Student: Which surface of the target does the binder cover?

Tutor: A mostly helical patch, with a neighbouring strand and loops, where leucines lie among acidic side chains. The target is a putative bacterial PIN-family toxin from a toxin-antitoxin system. All structures and binding outcomes here are computer predictions, not measurements.

Student: The target sequence is MKIVLDTNVLISALFWHGLPHKLLRLIEKGTFTLCITTVLLEELRDVLSRPFFLSRIKERKTSCEELLAAILDMAELYPDKKIDSVIKNDPDDDKVLSCALVSGAKYIITGDPHLLKLKNWSDISILTPHQFLNLIK

The starting minibinder, our first incumbent, is MKFSKKFKRRMERIIRKIEKVLEKNPNLRHAIFFRDILEAILQVVLRVRRRLERDGDDDDDEKRFIRRVIRMLRRIIRKIEALIRELEQQQQQ

Folding the sequences together gives this model.
Amino acid sequence: MKIVLDTNVLISALFWHGLPHKLLRLIEKGTFTLCITTVLLEELRDVLSRPFFLSRIKERKTSCEELLAAILDMAELYPDKKIDSVIKNDPDDDKVLSCALVSGAKYIITGDPHLLKLKNWSDISILTPHQFLNLIK
Amino acid sequence: MKFSKKFKRRMERIIRKIEKVLEKNPNLRHAIFFRDILEAILQVVLRVRRRLERDGDDDDDEKRFIRRVIRMLRRIIRKIEALIRELEQQQQQ
Repeated sequence: MKIVLDTNVLISALFWHGLPHKLLRLIEKGTFTLCITTVLLEELRDVLSRPFFLSRIKERKTSCEELLAAILDMAELYPDKKIDSVIKNDPDDDKVLSCALVSGAKYIITGDPHLLKLKNWSDISILTPHQFLNLIK
Repeated sequence: MKFSKKFKRRMERIIRKIEKVLEKNPNLRHAIFFRDILEAILQVVLRVRRRLERDGDDDDDEKRFIRRVIRMLRRIIRKIEALIRELEQQQQQ
């Protein structure tokens, strides 16, 4: 089963315990296939480069590049696909939708209200981590 | 950080994924992005190698895997740098 995580869900999974972290563990076990594009990986790198996250990375005696390598290892990497804008005022949401289209993912996992409002888009279900984990029990 | 057959296989998988994406959609920004990631990984691996040599660790298998990983990283970095030069020339023309 192919899924897409938005950048905030990925960040939460990497740094905090909770439902996003449980999703990442299931991906590591091979229960789901994480799909990512280069643009989303760049977005992840940019967030990881912020001072707050750099300090937490240093405390863990790791690096931004090691975290990106871990994501690259567990995920399927896809080329970017341009799509027409779906959500006005949030082109970053178009990156997540585009990733789901190019990968053939059936689920997008996000906390973003703009994406969640779509519910279903192009046969892709858009859910919170809580909703998704409850659905697959 | 331990260098093992598992770590070597991990690096092989990552390199293959990067090659595939850059072959399907050659893009200067993305080639630079992946080159920088791989260079940073190479620097981490080189620092670990230096520490192992200083500490006198005699694990021959670990030394073999670290040498192979370094060789793989240098090879792909050179390949991506050649791609970057090619893409830069296309932009100038």

How do the binder mutations V21L, H30K and V44Y fare? V21 touches target L77 and Y78, H30 meets target T38 and hydrogen-bonds to D80, and V44 grazes target E66.

Tutor: The variant ranks about the same, so the incumbent stays. L21 adds target P79 and Y44 hydrogen-bonds to target E66, but K30 loses the D80 bond. Gains and losses may cancel.

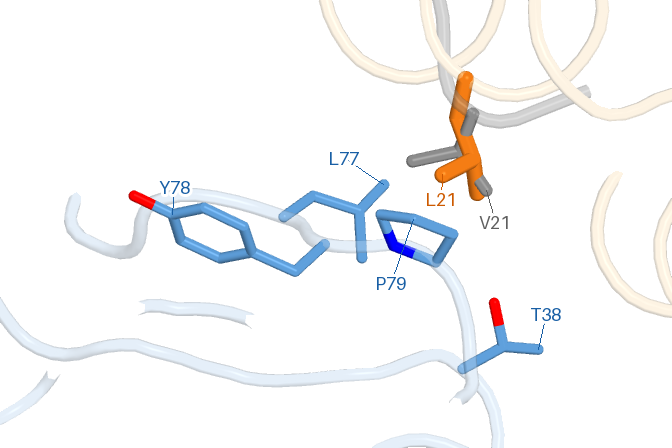
V21L beside target L77, Y78 and P79, with the old side chain gray, the new one orange and target residues blue. Each close-up shows one of several predicted models, with close polar atoms joined by dashes; the text counts only contacts that most of the models share.

Student: What about F33N, F34M and I37F in the second helix? F33 covers target T38, L41, E42 and R45; F34 meets target T38, L41, L72 and L77; I37 touches target L68.

Tutor: That ranks worse. F37 adds target L72, but N33 only hydrogen-bonds to target E42, and M34 keeps only T38. Uncovering the target's hydrophobic L41 may be the cost.

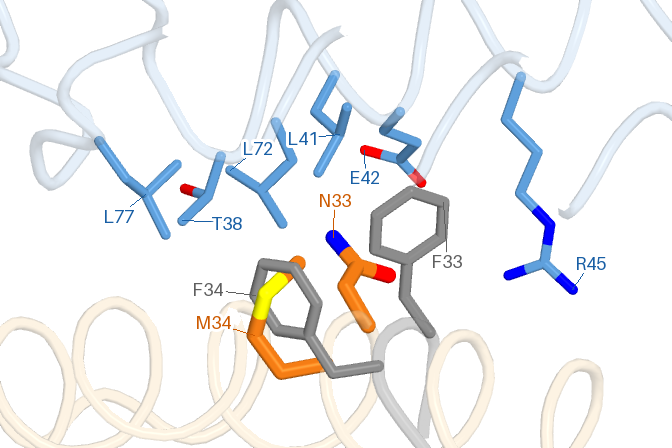
F33N and F34M with target T38, L41, E42 and R45.

Student: And R10K, K17N and R29Q? R10 and R29 form salt bridges with target D73 and E42 respectively, while K17 hydrogen-bonds to the target backbone at L72, D73 and A75.

Tutor: Together they rank worse. N17 still bonds to the backbone and Q29 hydrogen-bonds to E42, but both salt bridges vanish. Less positive charge probably suits this acidic surface poorly.

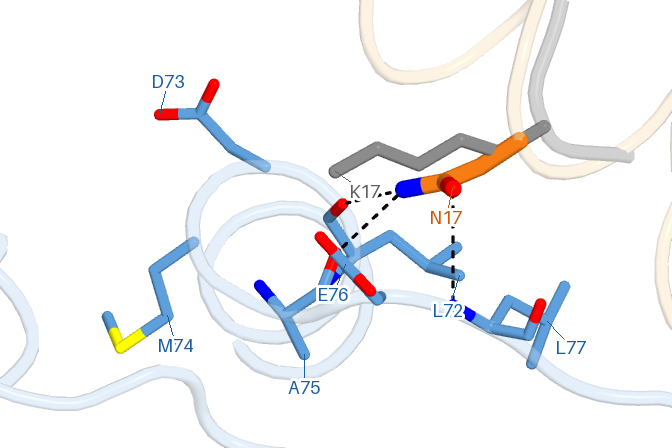
K17N with the target stretch from L72 to L77.

Student: What does A40G do? A40 rests against target E65.

Tutor: It ranks better and becomes the incumbent. G40 hardly reaches E65 and nothing new forms, so the contacts don't explain the gain.

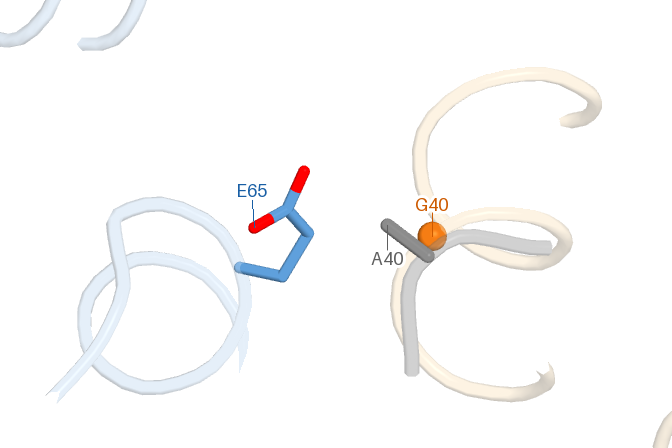
A40G beside target E65.

Student: How about R13F and F33N? R13 pairs with target D73, and F33 spans its patch around target L41.

Tutor: This variant ranks far worse. F13 loses the salt bridge, while N33 reaches target E42 and R45 but leaves T38 and L41. Either loss could contribute.

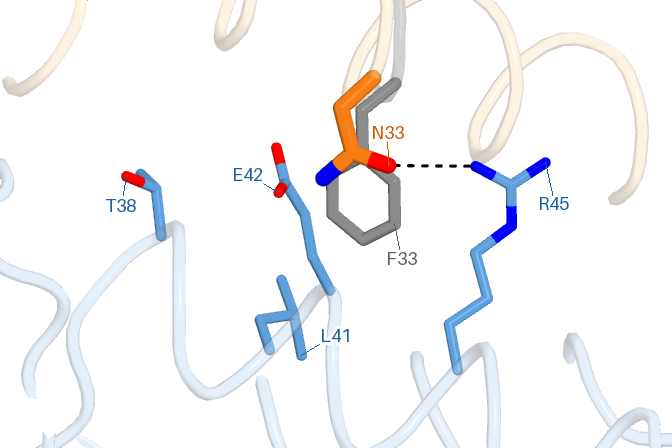
F33N with target T38, L41, E42 and R45.

Student: What of R10Y, M11K and F34Y? R10 bridges to target D73, M11 has no stable contact, and F34 touches target T38, L41 and L77.

Tutor: The ranking is essentially unchanged, and none is kept. Y34 gains a hydrogen bond to target T38, perhaps offset because Y10 cannot form the salt bridge and binder H30 loses its bond to target D80.

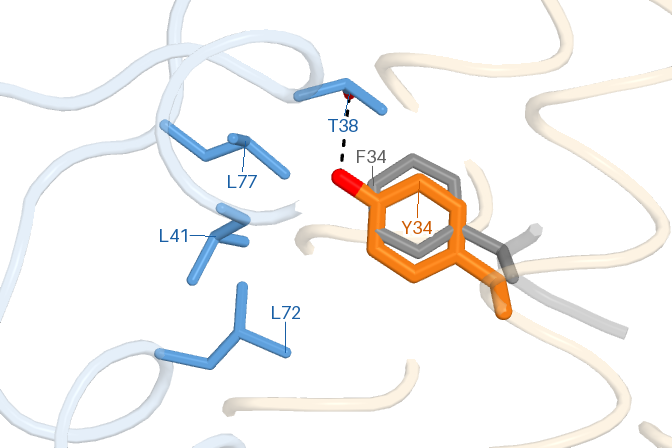
F34Y among target T38, L41, L72 and L77.

Student: And R29K with E39I? R29 pairs with target E42, while E39 makes no lasting contact.

Tutor: They rank about level with the incumbent, which stays. K29 preserves the salt bridge and I39 has no steady partner, so either positive side chain seems adequate at 29.

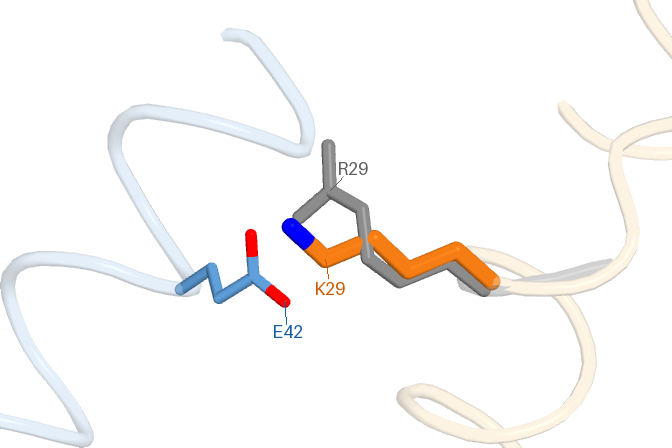
R29K beside target E42.

Student: What happens with N25Q and I37L? N25, in a loop, brushes target P79 and D80, and I37 touches target L68.

Tutor: The pair ranks better and is carried forward. Q25 lies against both target loop residues and hydrogen-bonds to the D80 backbone, while L37 touches target E65 as well as L68. Either closer fit could be responsible.

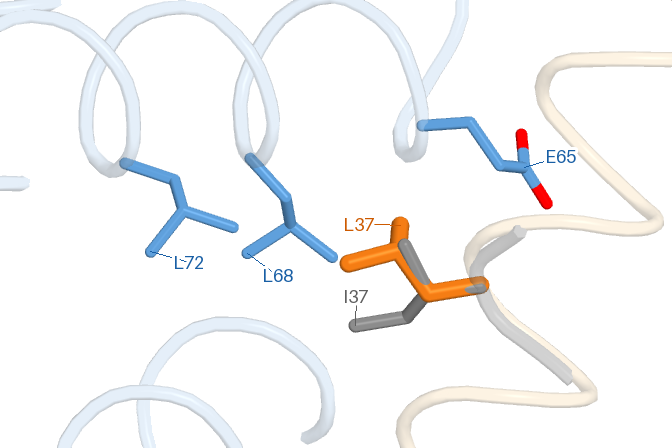
I37L with target E65, L68 and L72.

Student: How do F3W, F34Y and I41L fare? F3 has no stable contact, F34 meets target T38 and L41, and binder I41 grazes target E65 and A69.

Tutor: They rank better, giving a new incumbent. Y34 adds a hydrogen bond to T38, and binder L41 settles against target E65, E66 and A69. W3 has no steady partner. The hydroxyl and the leucine's shape plausibly help, though neither is isolated here.

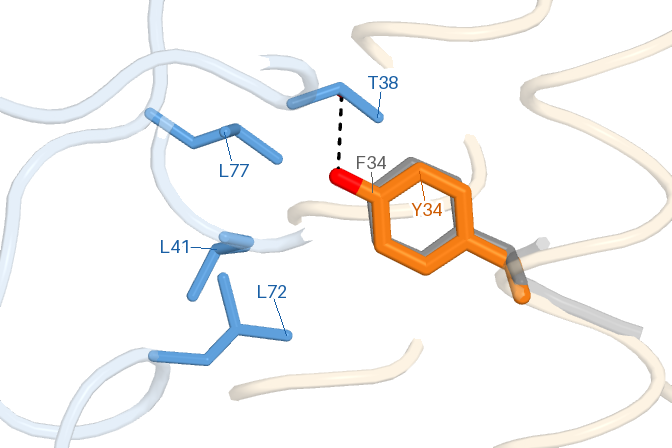
F34Y with target T38, L41, L72 and L77.

Student: What about K17Y and F33E? K17 bonds to the target backbone, and F33 lies across target T38, L41, E42 and R45.

Tutor: Far worse is how that ranks, and the binder cannot be placed reliably. Tyrosine presumably cannot reproduce lysine's bonds to backbone carbonyls, and glutamate may repel target E42.

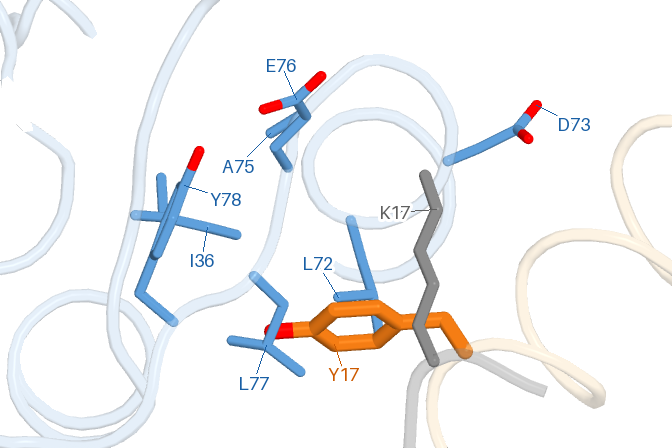
K17Y laid onto the incumbent's pose, near target L72, D73 and A75.

Student: And R10Y, I14Y and F33Q? R10 bridges to target D73, I14 sits against target A69, L72 and D73, and F33 covers its usual patch.

Tutor: This ranks far worse, with no trustworthy pose to read contacts from. R10Y appears in an earlier neutral variant, so crowding at 14 or losing the ring at 33 seems a likelier cause.

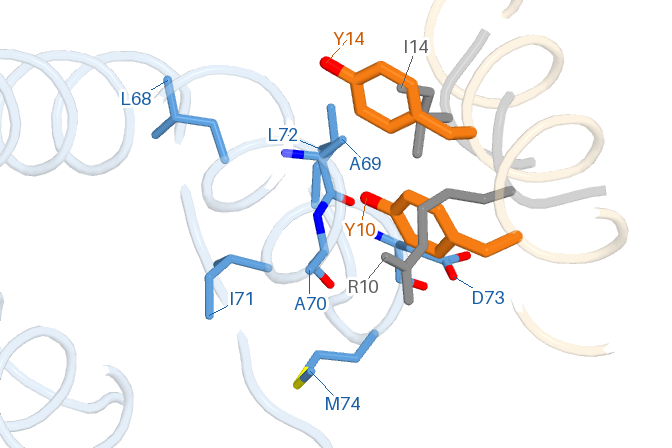
R10Y and I14Y laid onto the incumbent's pose, near target A69, A70, L72 and D73.

Student: What do I18E and K24F do? I18 touches target L72, and K24 touches target P79.

Tutor: They rank far worse. F24 spreads over target L77, Y78 and P79, but E18 scarcely reaches L72, and binder I14 loses it too. A charge beside that hydrophobic residue is a plausible culprit.

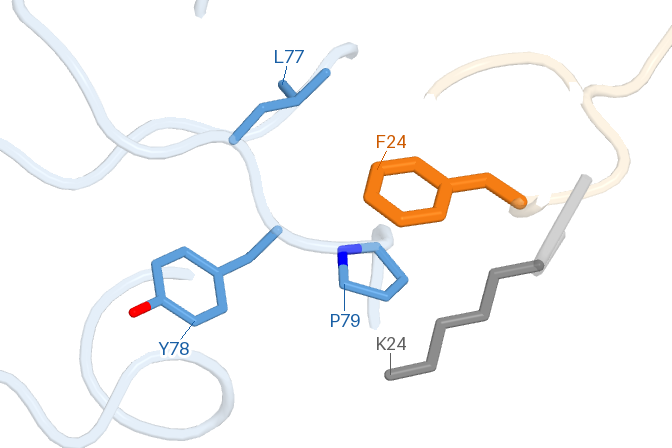
K24F with target L77, Y78 and P79.

Student: And the reversal Q25N? Q25 touches target P79 and bonds to the D80 backbone.

Tutor: It makes little difference to the ranking, so Q25 stays. N25 only brushes that loop, suggesting those contacts are dispensable and I37L may account for the earlier gain.

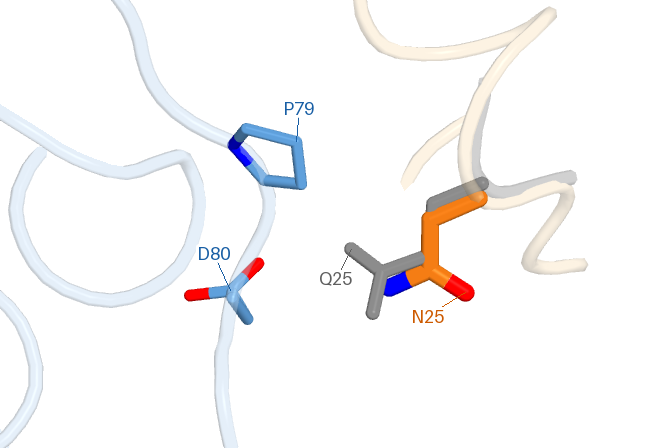
Q25N beside target P79 and D80.

Student: How about I18F and F33L? I18 meets target L72, and F33 meets target T38, L41, E42 and R45.

Tutor: The variant ranks far worse. F18 retains L72, but L33 loses target T38 and L41, and binder Q25 leaves the target loop. Hydrophobicity without the ring's reach may be insufficient at 33, though bulk at 18 could also hurt.

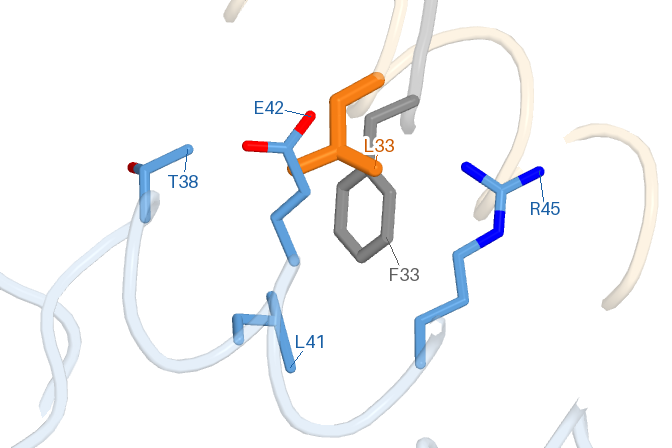
F33L with target T38, L41, E42 and R45.

Student: What of Y34S, L37Y and L41A? Y34 engages target T38 and L41, L37 touches target E65 and L68, and binder L41 meets target E65, E66 and A69.

Tutor: That combination ranks worse. Y37 reaches further and hydrogen-bonds to the target backbone at E65 and A69, but S34 loses steady contact and A41 only skims E65. Shrinking two side chains apparently outweighs enlarging one.

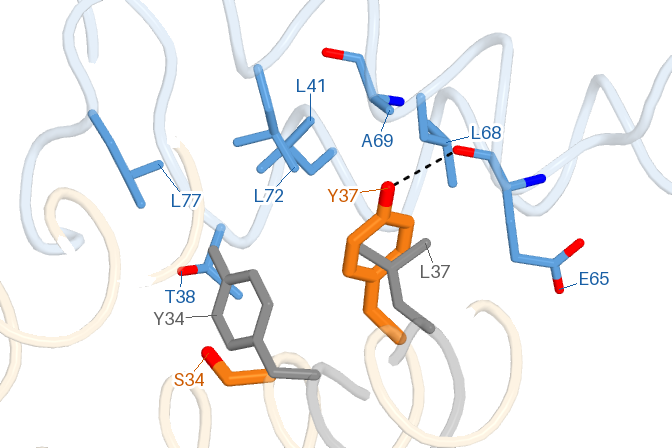
L37Y and Y34S with target T38, L41, E65, L68 and A69.

Student: And Y34R, L37M and L41E, replacing those same contacts?

Tutor: These rank far worse, leaving no dependable pose. Binder E41 may repel target E65 and E66, while R34 would bring charge toward the target's L41.

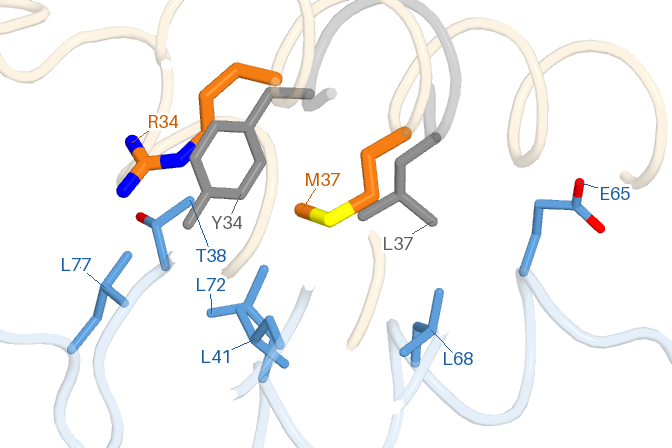
Y34R and L37M laid onto the incumbent's pose, near target T38, L41, E65 and L68.

Student: What does Y34V do alone? Y34 hydrogen-bonds to target T38 and touches target L41.

Tutor: It ranks worse. V34 makes no steady contact, probably because valine is too short to span the gap that a ring fills.

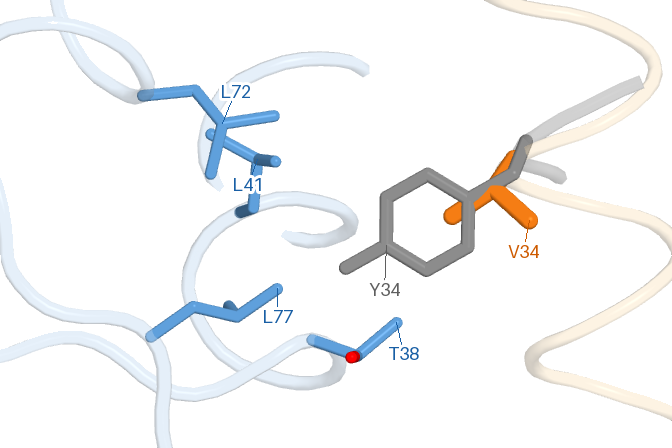
Y34V with target T38, L41, L72 and L77.

Student: Which design is best overall?

Tutor: The one carrying F3W, N25Q, F34Y, I37L, A40G and I41L. It ranks far better than the start, with a confidently predicted interface. Its sequence is MKWSKKFKRRMERIIRKIEKVLEKQPNLRHAIFYRDLLEGLLQVVLRVRRRLERDGDDDDDEKRFIRRVIRMLRRIIRKIEALIRELEQQQQQ

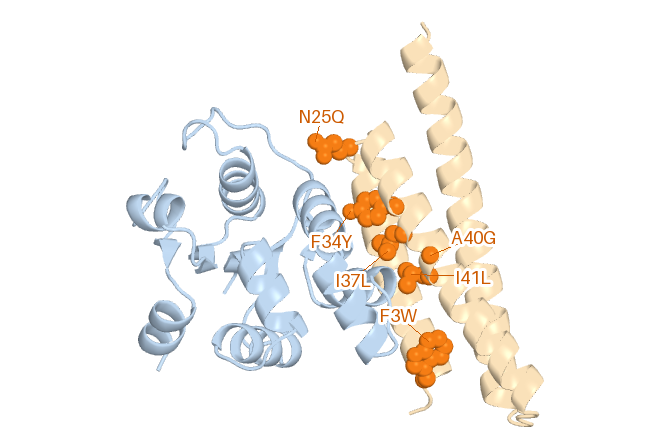
The final complex, with the target pale blue, the binder pale orange and side chains that differ from the start as orange spheres.

Student: So what does this target want from a binder?

Tutor: The predictions favor a hydrophobic centre with positive charges around it. On the binder's second helix, that means aromatic rings at 33 and 34 over target T38 and L41, leucines at 37 and 41 along target E65 to A69, and glycine rather than alanine at 40. On the first helix, they favor keeping isoleucines at 14 and 18 against target L72.

Around that centre, binder K17 bonds to the target backbone, R10 and R13 pair with target D73, and arginine or lysine at 29 pairs with target E42.

The predictions disfavor a short side chain at 34. From combined mutations, they also argue against replacing F33 or K17, enlarging 14 or 18, and placing acids at 18, 33 or 41. Extra contacts at the rim do not appear to make up for losses at the centre.